# Designing a nanobody against an Xcc1710-like protein

The target is an Xcc1710-like domain-containing protein from Pseudomonadota.

Target sequence: MKLQPDKFDVQTISGYGPGWIGLDGEKITTSLVVGSRGQRFDWECARYSELSAAHFARLVDSGPELVLFGSGDRLRFPQPAWLQALVERRIGIETMDTAAACRTYNILAGEGRHVVAALLLESP

Starting nanobody, numbered sequentially: EVQLVESGGGVVQPGRSLRLSCAASGFPIKNFYMHWVRQAPGKGLEWIGNIRVLGRLEYNPSLKSLVTISRDDSTNTLYLQMNSLRAEDTAIYYCARGYGGVLNKDDFPFDYWGKGTLVTVSS

Every structure and outcome here reflects a computational model's picture of the interface, and none comes from an experiment.

## Variant 1

The binder's Asn31 touches target Gly92 and hydrogen-bonds to the target's Arg90 backbone, while its Arg52 forms a salt bridge with target Glu94. What happens with phenylalanine in place of Asn31 and serine in place of Arg52?

Result: Predicted affinity rises sharply, and this becomes the working design. Phe31 rests against target Arg90 and Gly92. Ser52 hydrogen-bonds to target Glu94, which now forms a salt bridge with binder Arg56 but loses its packing against binder Val53. The binder's Tyr33 moves its hydrogen bond from that glutamate to the target's Thr95 backbone. The added aromatic surface, the rearranged polar network or both may account for the gain.

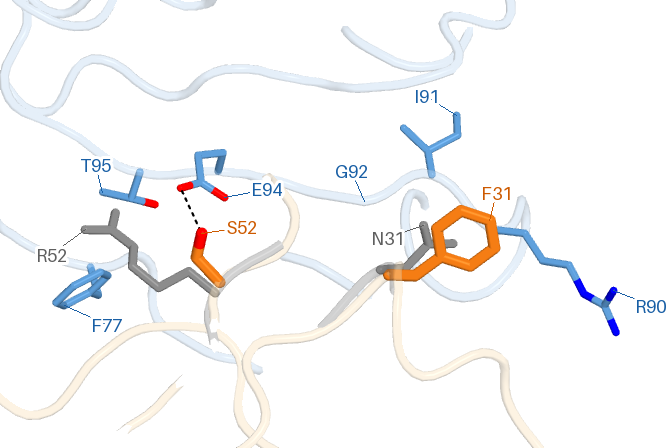
Phenylalanine in place of Asn31 and serine in place of Arg52 near target Arg90, Gly92 and Glu94, with old side chains gray, new ones orange and target residues blue. Only one of the repeated predictions is pictured each time, with dashes for its possible hydrogen bonds; the text counts only contacts that most of the models share.

## Variant 2

Binder Phe32 lies against target Val87, and Gly101 grazes target Phe77. What does leucine in place of each do?

Result: Computed binding goes down steeply, and the model cannot place the binder reliably. Losing the ring or restricting a flexible glycine could be responsible.

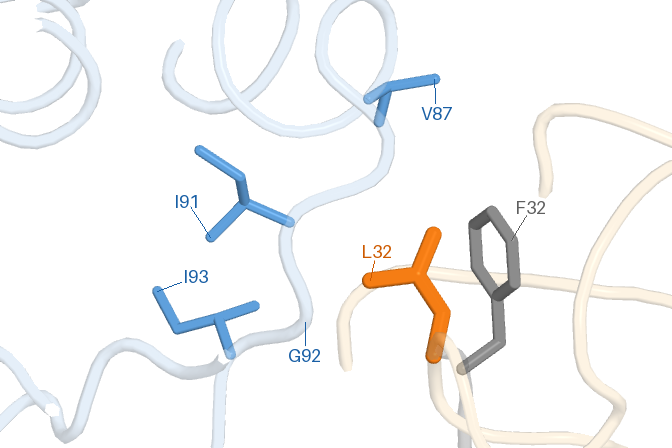
Leucine in place of Phe32, near target Val87 and Ile93.

## Variant 3

The binder's Phe31 touches target Arg90 and Gly92, while its Tyr33 contacts target Phe77, Glu94 and the Thr95 backbone. How do tryptophan in place of Phe31 and histidine in place of Tyr33 fare?

Result: The pair is predicted to be very harmful, with no dependable bound arrangement. Tryptophan may be too bulky, or histidine too short to keep tyrosine's hydrogen bond.

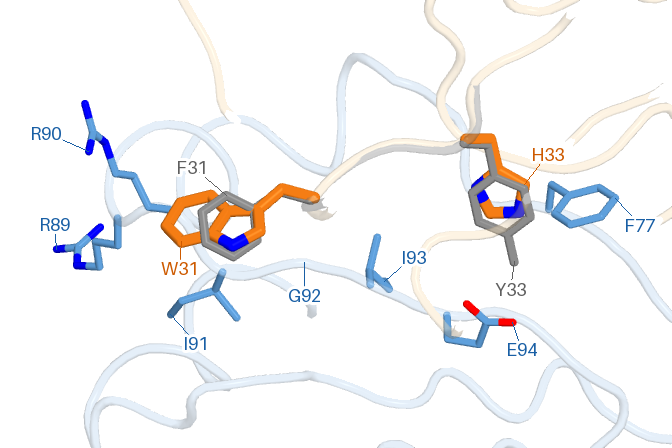
Tryptophan in place of Phe31 and histidine in place of Tyr33, overlaid on the earlier pose near target Phe77, Arg90 and Glu94.

## Variant 4

Binder Ser52 and the backbone of Val53 both hydrogen-bond to target Glu94. What follows from glycine in place of Ser52 and tyrosine in place of Val53?

Result: Predicted affinity falls greatly, and the binder's position becomes uncertain. Glycine lacks serine's hydroxyl, and tyrosine might crowd the loop away from the glutamate.

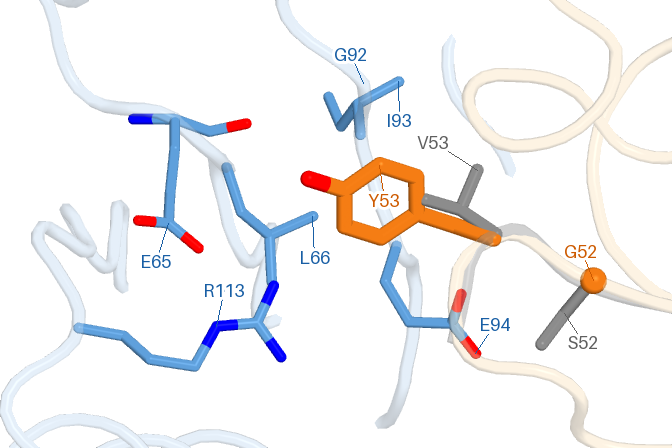
Glycine in place of Ser52 and tyrosine in place of Val53, overlaid on the earlier pose near target Leu66 and Glu94.

## Variant 5

Binder Tyr99 covers the target's hydrophobic Pro80, Leu83 and Val87, while Gly100 brushes target Phe77. What is the effect of methionine in place of each?

Result: The change is computed to be strongly unfavorable. Met99 keeps target Leu83 and Val87, and Met100 reaches target Phe77, Pro78 and Pro80. However, binder Phe31 and Phe32 lose their packing, which suggests that new contacts in one loop come at another's expense.

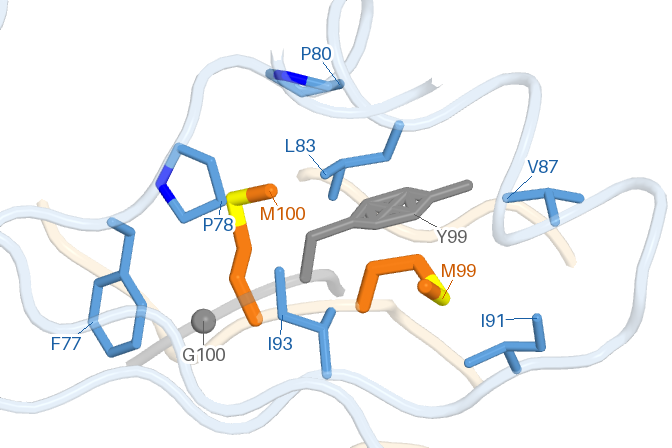
Methionine in place of both Tyr99 and Gly100, near target Phe77, Pro80, Leu83 and Val87.

## Variant 6

Binder Ser52 hydrogen-bonds to target Glu94, and Tyr99 sits on the patch around target Leu83. What about asparagine in place of Ser52 and tryptophan in place of Tyr99?

Result: Predicted affinity decreases markedly, and no trustworthy complex emerges. Both replacements are larger, so either might overfill its site.

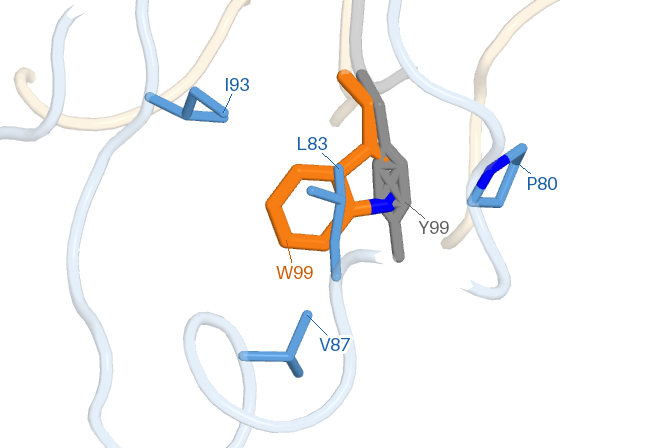
Tryptophan in place of Tyr99, beside target Pro80, Leu83 and Val87.

## Variant 7

Binder Leu54 touches target Leu66 and Glu94, hydrogen-bonding to the latter through its backbone. Binder Arg56 pairs with the same glutamate. How does the design respond to phenylalanine in place of Leu54 and asparagine in place of Arg56?

Result: Computed binding goes far down, leaving the contacts unresolved. A plausible cause is that neutral asparagine cannot form the salt bridge, though the ring may also fit poorly.

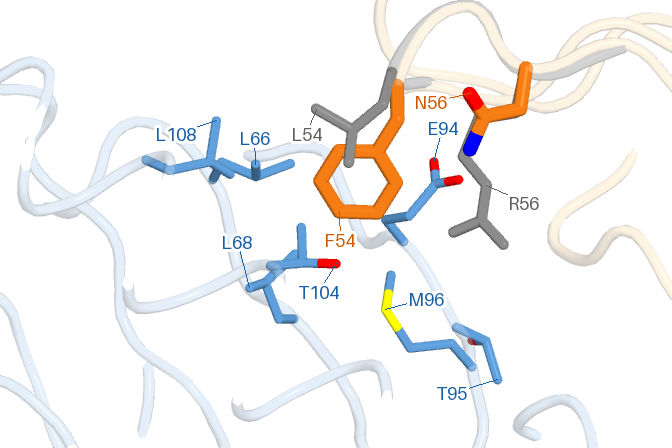
Phenylalanine in place of Leu54 and asparagine in place of Arg56, overlaid on the earlier pose near target Leu66, Glu94 and Leu108.

## Variant 8

The binder's Phe31 meets target Arg90 and Gly92, and its Leu103 leans on target Phe77. What comes of tyrosine in place of Phe31 and proline in place of Leu103?

Result: Predicted affinity falls sharply. Tyr31 keeps the same partners, whereas Pro103 makes no lasting contact. That points toward the proline, although a cost from tyrosine's hydroxyl cannot be excluded.

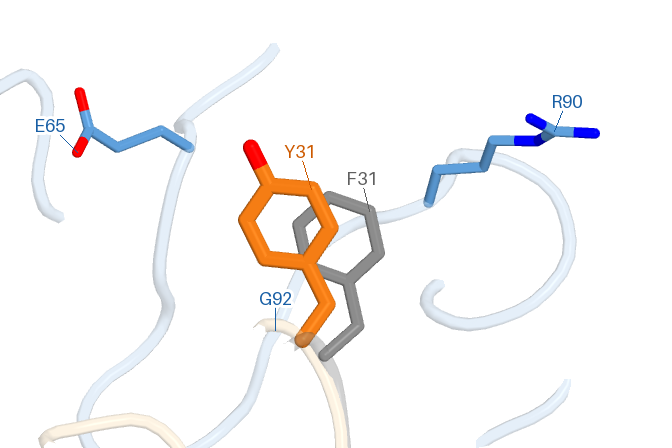
Tyrosine in place of Phe31, near target Glu65, Arg90 and Gly92.

## Variant 9

Binder Ser52 and Leu54 both engage target Glu94, with the leucine also touching target Leu66. What do asparagine in place of Ser52 and glutamine in place of Leu54 do?

Result: Together they are computed to be highly unfavorable, and the binding geometry is unclear. Asparagine may disturb the hydrogen bonding, while glutamine would put a polar group beside a hydrophobic surface.

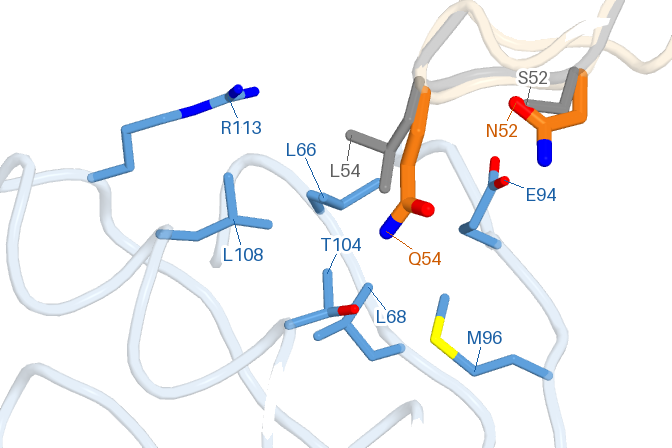
Asparagine in place of Ser52 and glutamine in place of Leu54, overlaid on the earlier pose near target Leu66 and Glu94.

## Variant 10

Binder Phe31 lies over target Arg90 and Gly92, and Leu54 against target Leu66 and Glu94. What happens with serine in place of Phe31 and tryptophan in place of Leu54?

Result: Predicted affinity decreases steeply, without a reliable placement. Serine probably gives up useful packing, and tryptophan may need more room than leucine's site offers.

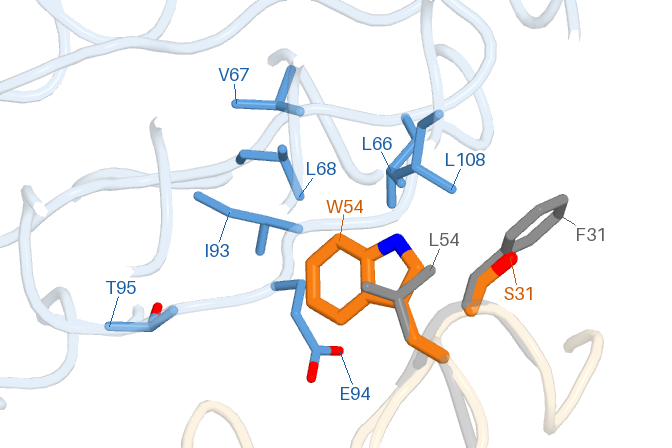
Serine in place of Phe31 and tryptophan in place of Leu54, overlaid on the earlier pose near target Leu66, Glu94 and Leu108.

## Variant 11

Binder Arg56 offsets the charge of target Glu94, while Gly101 only skims target Phe77. How do tyrosine in place of Arg56 and proline in place of Gly101 fare?

Result: These substitutions are predicted to be severely harmful, and the model settles on no clear interface. Either the missing positive charge or a stiffened loop could explain this.

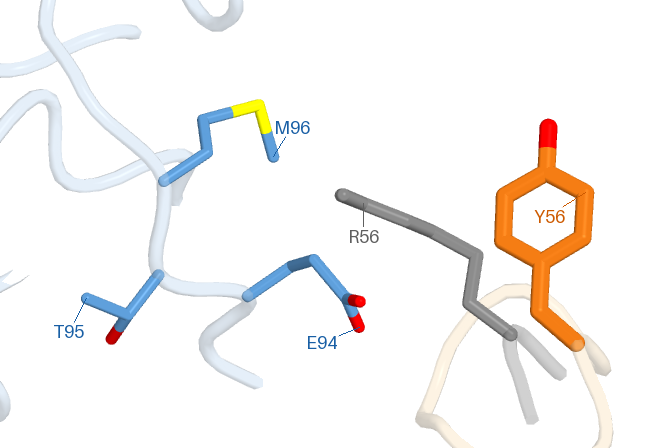
Tyrosine in place of Arg56, near target Glu94, Thr95 and Met96.

## Variant 12

Binder Tyr99 contacts target Pro80, Leu83 and Val87, with Gly100 at the edge of target Phe77. What about tryptophan in place of Tyr99 and methionine in place of Gly100?

Result: Computed binding goes down heavily, and the pose is doubtful. Both substitutions appear in earlier unfavorable pairs, hinting that this stretch tolerates little extra bulk, though neither is tested alone.

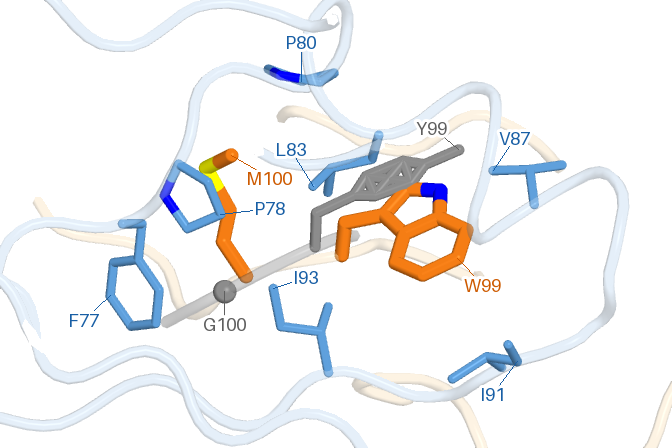
Tryptophan in place of Tyr99 and methionine in place of Gly100, near target Phe77, Pro80 and Leu83.

## Variant 13

Binder Tyr33 spans target Phe77, Glu94 and Thr95, and Tyr99 covers the patch around target Leu83. What follows from lysine in place of Tyr33 and aspartate in place of Tyr99?

Result: Predicted affinity falls a long way, with no credible bound structure. Charged groups are costly to remove from water and probably substitute poorly for rings on these surfaces.

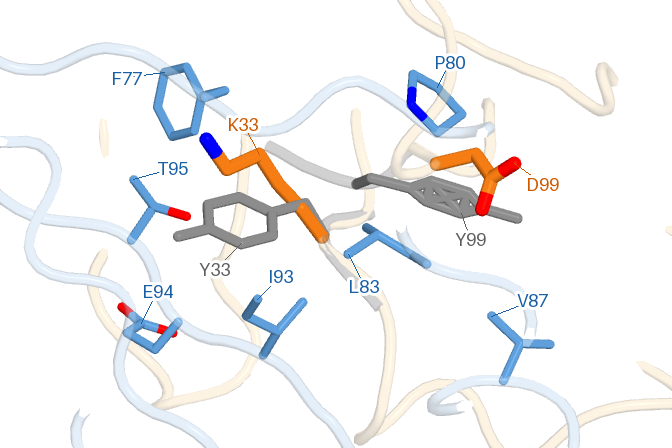
Lysine in place of Tyr33 and aspartate in place of Tyr99, overlaid on the earlier pose near target Phe77, Leu83 and Glu94.

## Variant 14

The binder's Tyr99 rests on target Pro80, Leu83 and Val87, while its Phe108 has no consistent target partner. What is the effect of phenylalanine in place of Tyr99 and leucine in place of Phe108?

Result: Predicted affinity increases, and both substitutions join the working design. Phe99 covers the same patch, and binder Leu108 still has no steady partner. Shedding a hydroxyl may suit this hydrophobic site, but an indirect effect from position 108 is also possible.

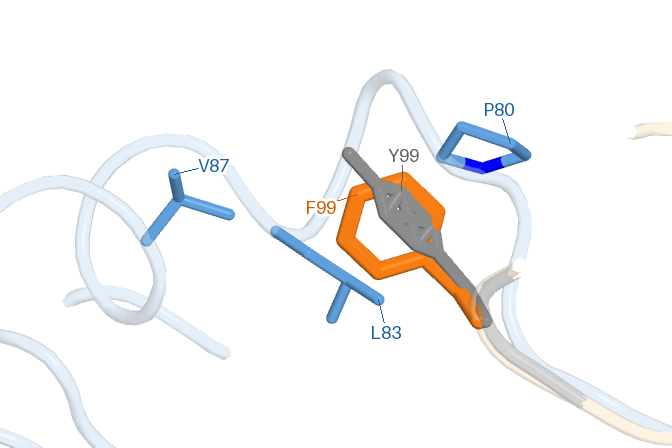
Phenylalanine in place of Tyr99, beside target Pro80, Leu83 and Val87.

## Variant 15

Binder Pro28 touches target Arg90, whereas binder Gly55 makes no persistent contact. What do alanine in place of Pro28 and arginine in place of Gly55 do?

Result: Computed binding goes up, making this the working design. Neither new residue holds a target contact, although binder Val53 now packs against target Gly92. The contacts alone do not clearly explain the gain.

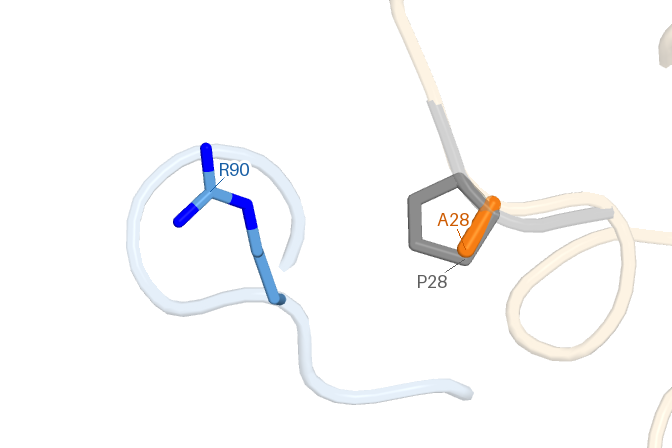
Alanine in place of Pro28, near target Arg90.

## Variant 16

Binder Phe32 meets target Val87, while Val53 touches target Gly92 and makes a backbone hydrogen bond to target Glu94. What happens with methionine in place of Phe32 and proline in place of Val53?

Result: Predicted affinity decreases greatly. Met32 has no stable contact, and Pro53 only brushes target Leu66, Ile93 and Glu94. Proline lacks a backbone NH, which likely explains the missing hydrogen bond, and the lost ring may add to the cost.

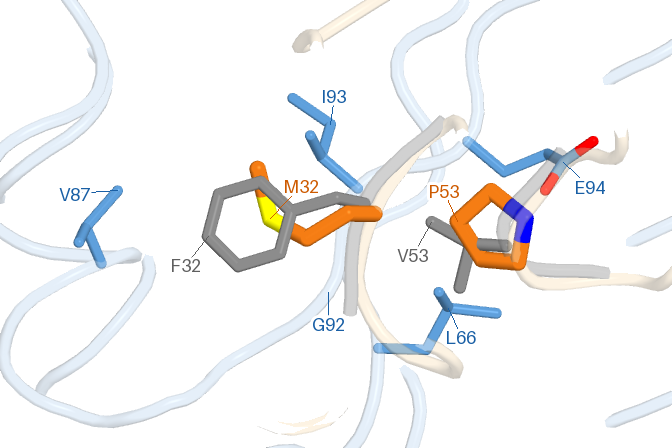
Methionine in place of Phe32 and proline in place of Val53, near target Val87, Gly92 and Glu94.

## The final design

Variant 15 is the best overall, with a confidently modelled interface and predicted affinity far above the start. It carries Phe31 and Ser52 from variant 1, Phe99 and Leu108 from variant 14, and its own Ala28 and Arg55.

Final sequence: EVQLVESGGGVVQPGRSLRLSCAASGFAIKFFYMHWVRQAPGKGLEWIGNISVLRRLEYNPSLKSLVTISRDDSTNTLYLQMNSLRAEDTAIYYCARGFGGVLNKDDLPFDYWGKGTLVTVSS

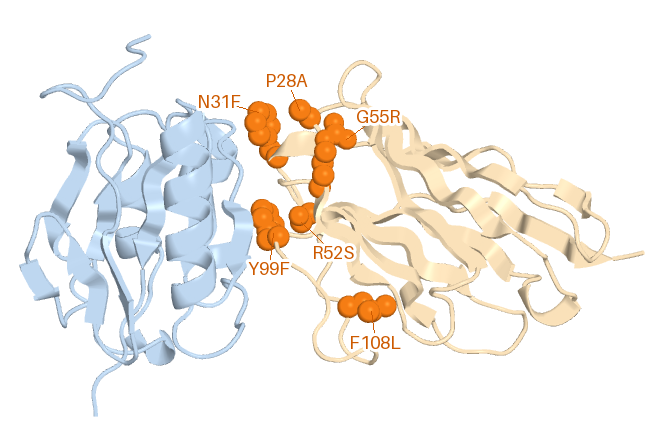
The final complex, with the target pale blue, the binder pale orange and side chains that differ from the start as orange spheres.

## What this target wants

The predictions favor a polar network around target Glu94: a small hydrogen-bonding serine at binder position 52, available backbone groups at 53 and 54, and a positive arginine at 56.

Around that network, they favor closely fitted hydrophobic and aromatic side chains. Binder Phe31 covers target Arg90 and Gly92, Phe32 meets target Val87, and Phe99 sits on target Pro80, Leu83 and Val87. Binder Tyr33 packs against target Phe77 and hydrogen-bonds to the target's Thr95 backbone. Leucine suits binder position 54, beside target Leu66 and Leu108, and position 103, beside target Leu75 and Phe77.

The predictions disfavor variants with proline at binder position 53 or 103, tryptophan at 31, 54 or 99, or charges at 33 and 99, as well as those lacking Phe32, Arg56, Gly100 or Gly101. Because every variant pairs two substitutions, these preferences for single positions remain inferences.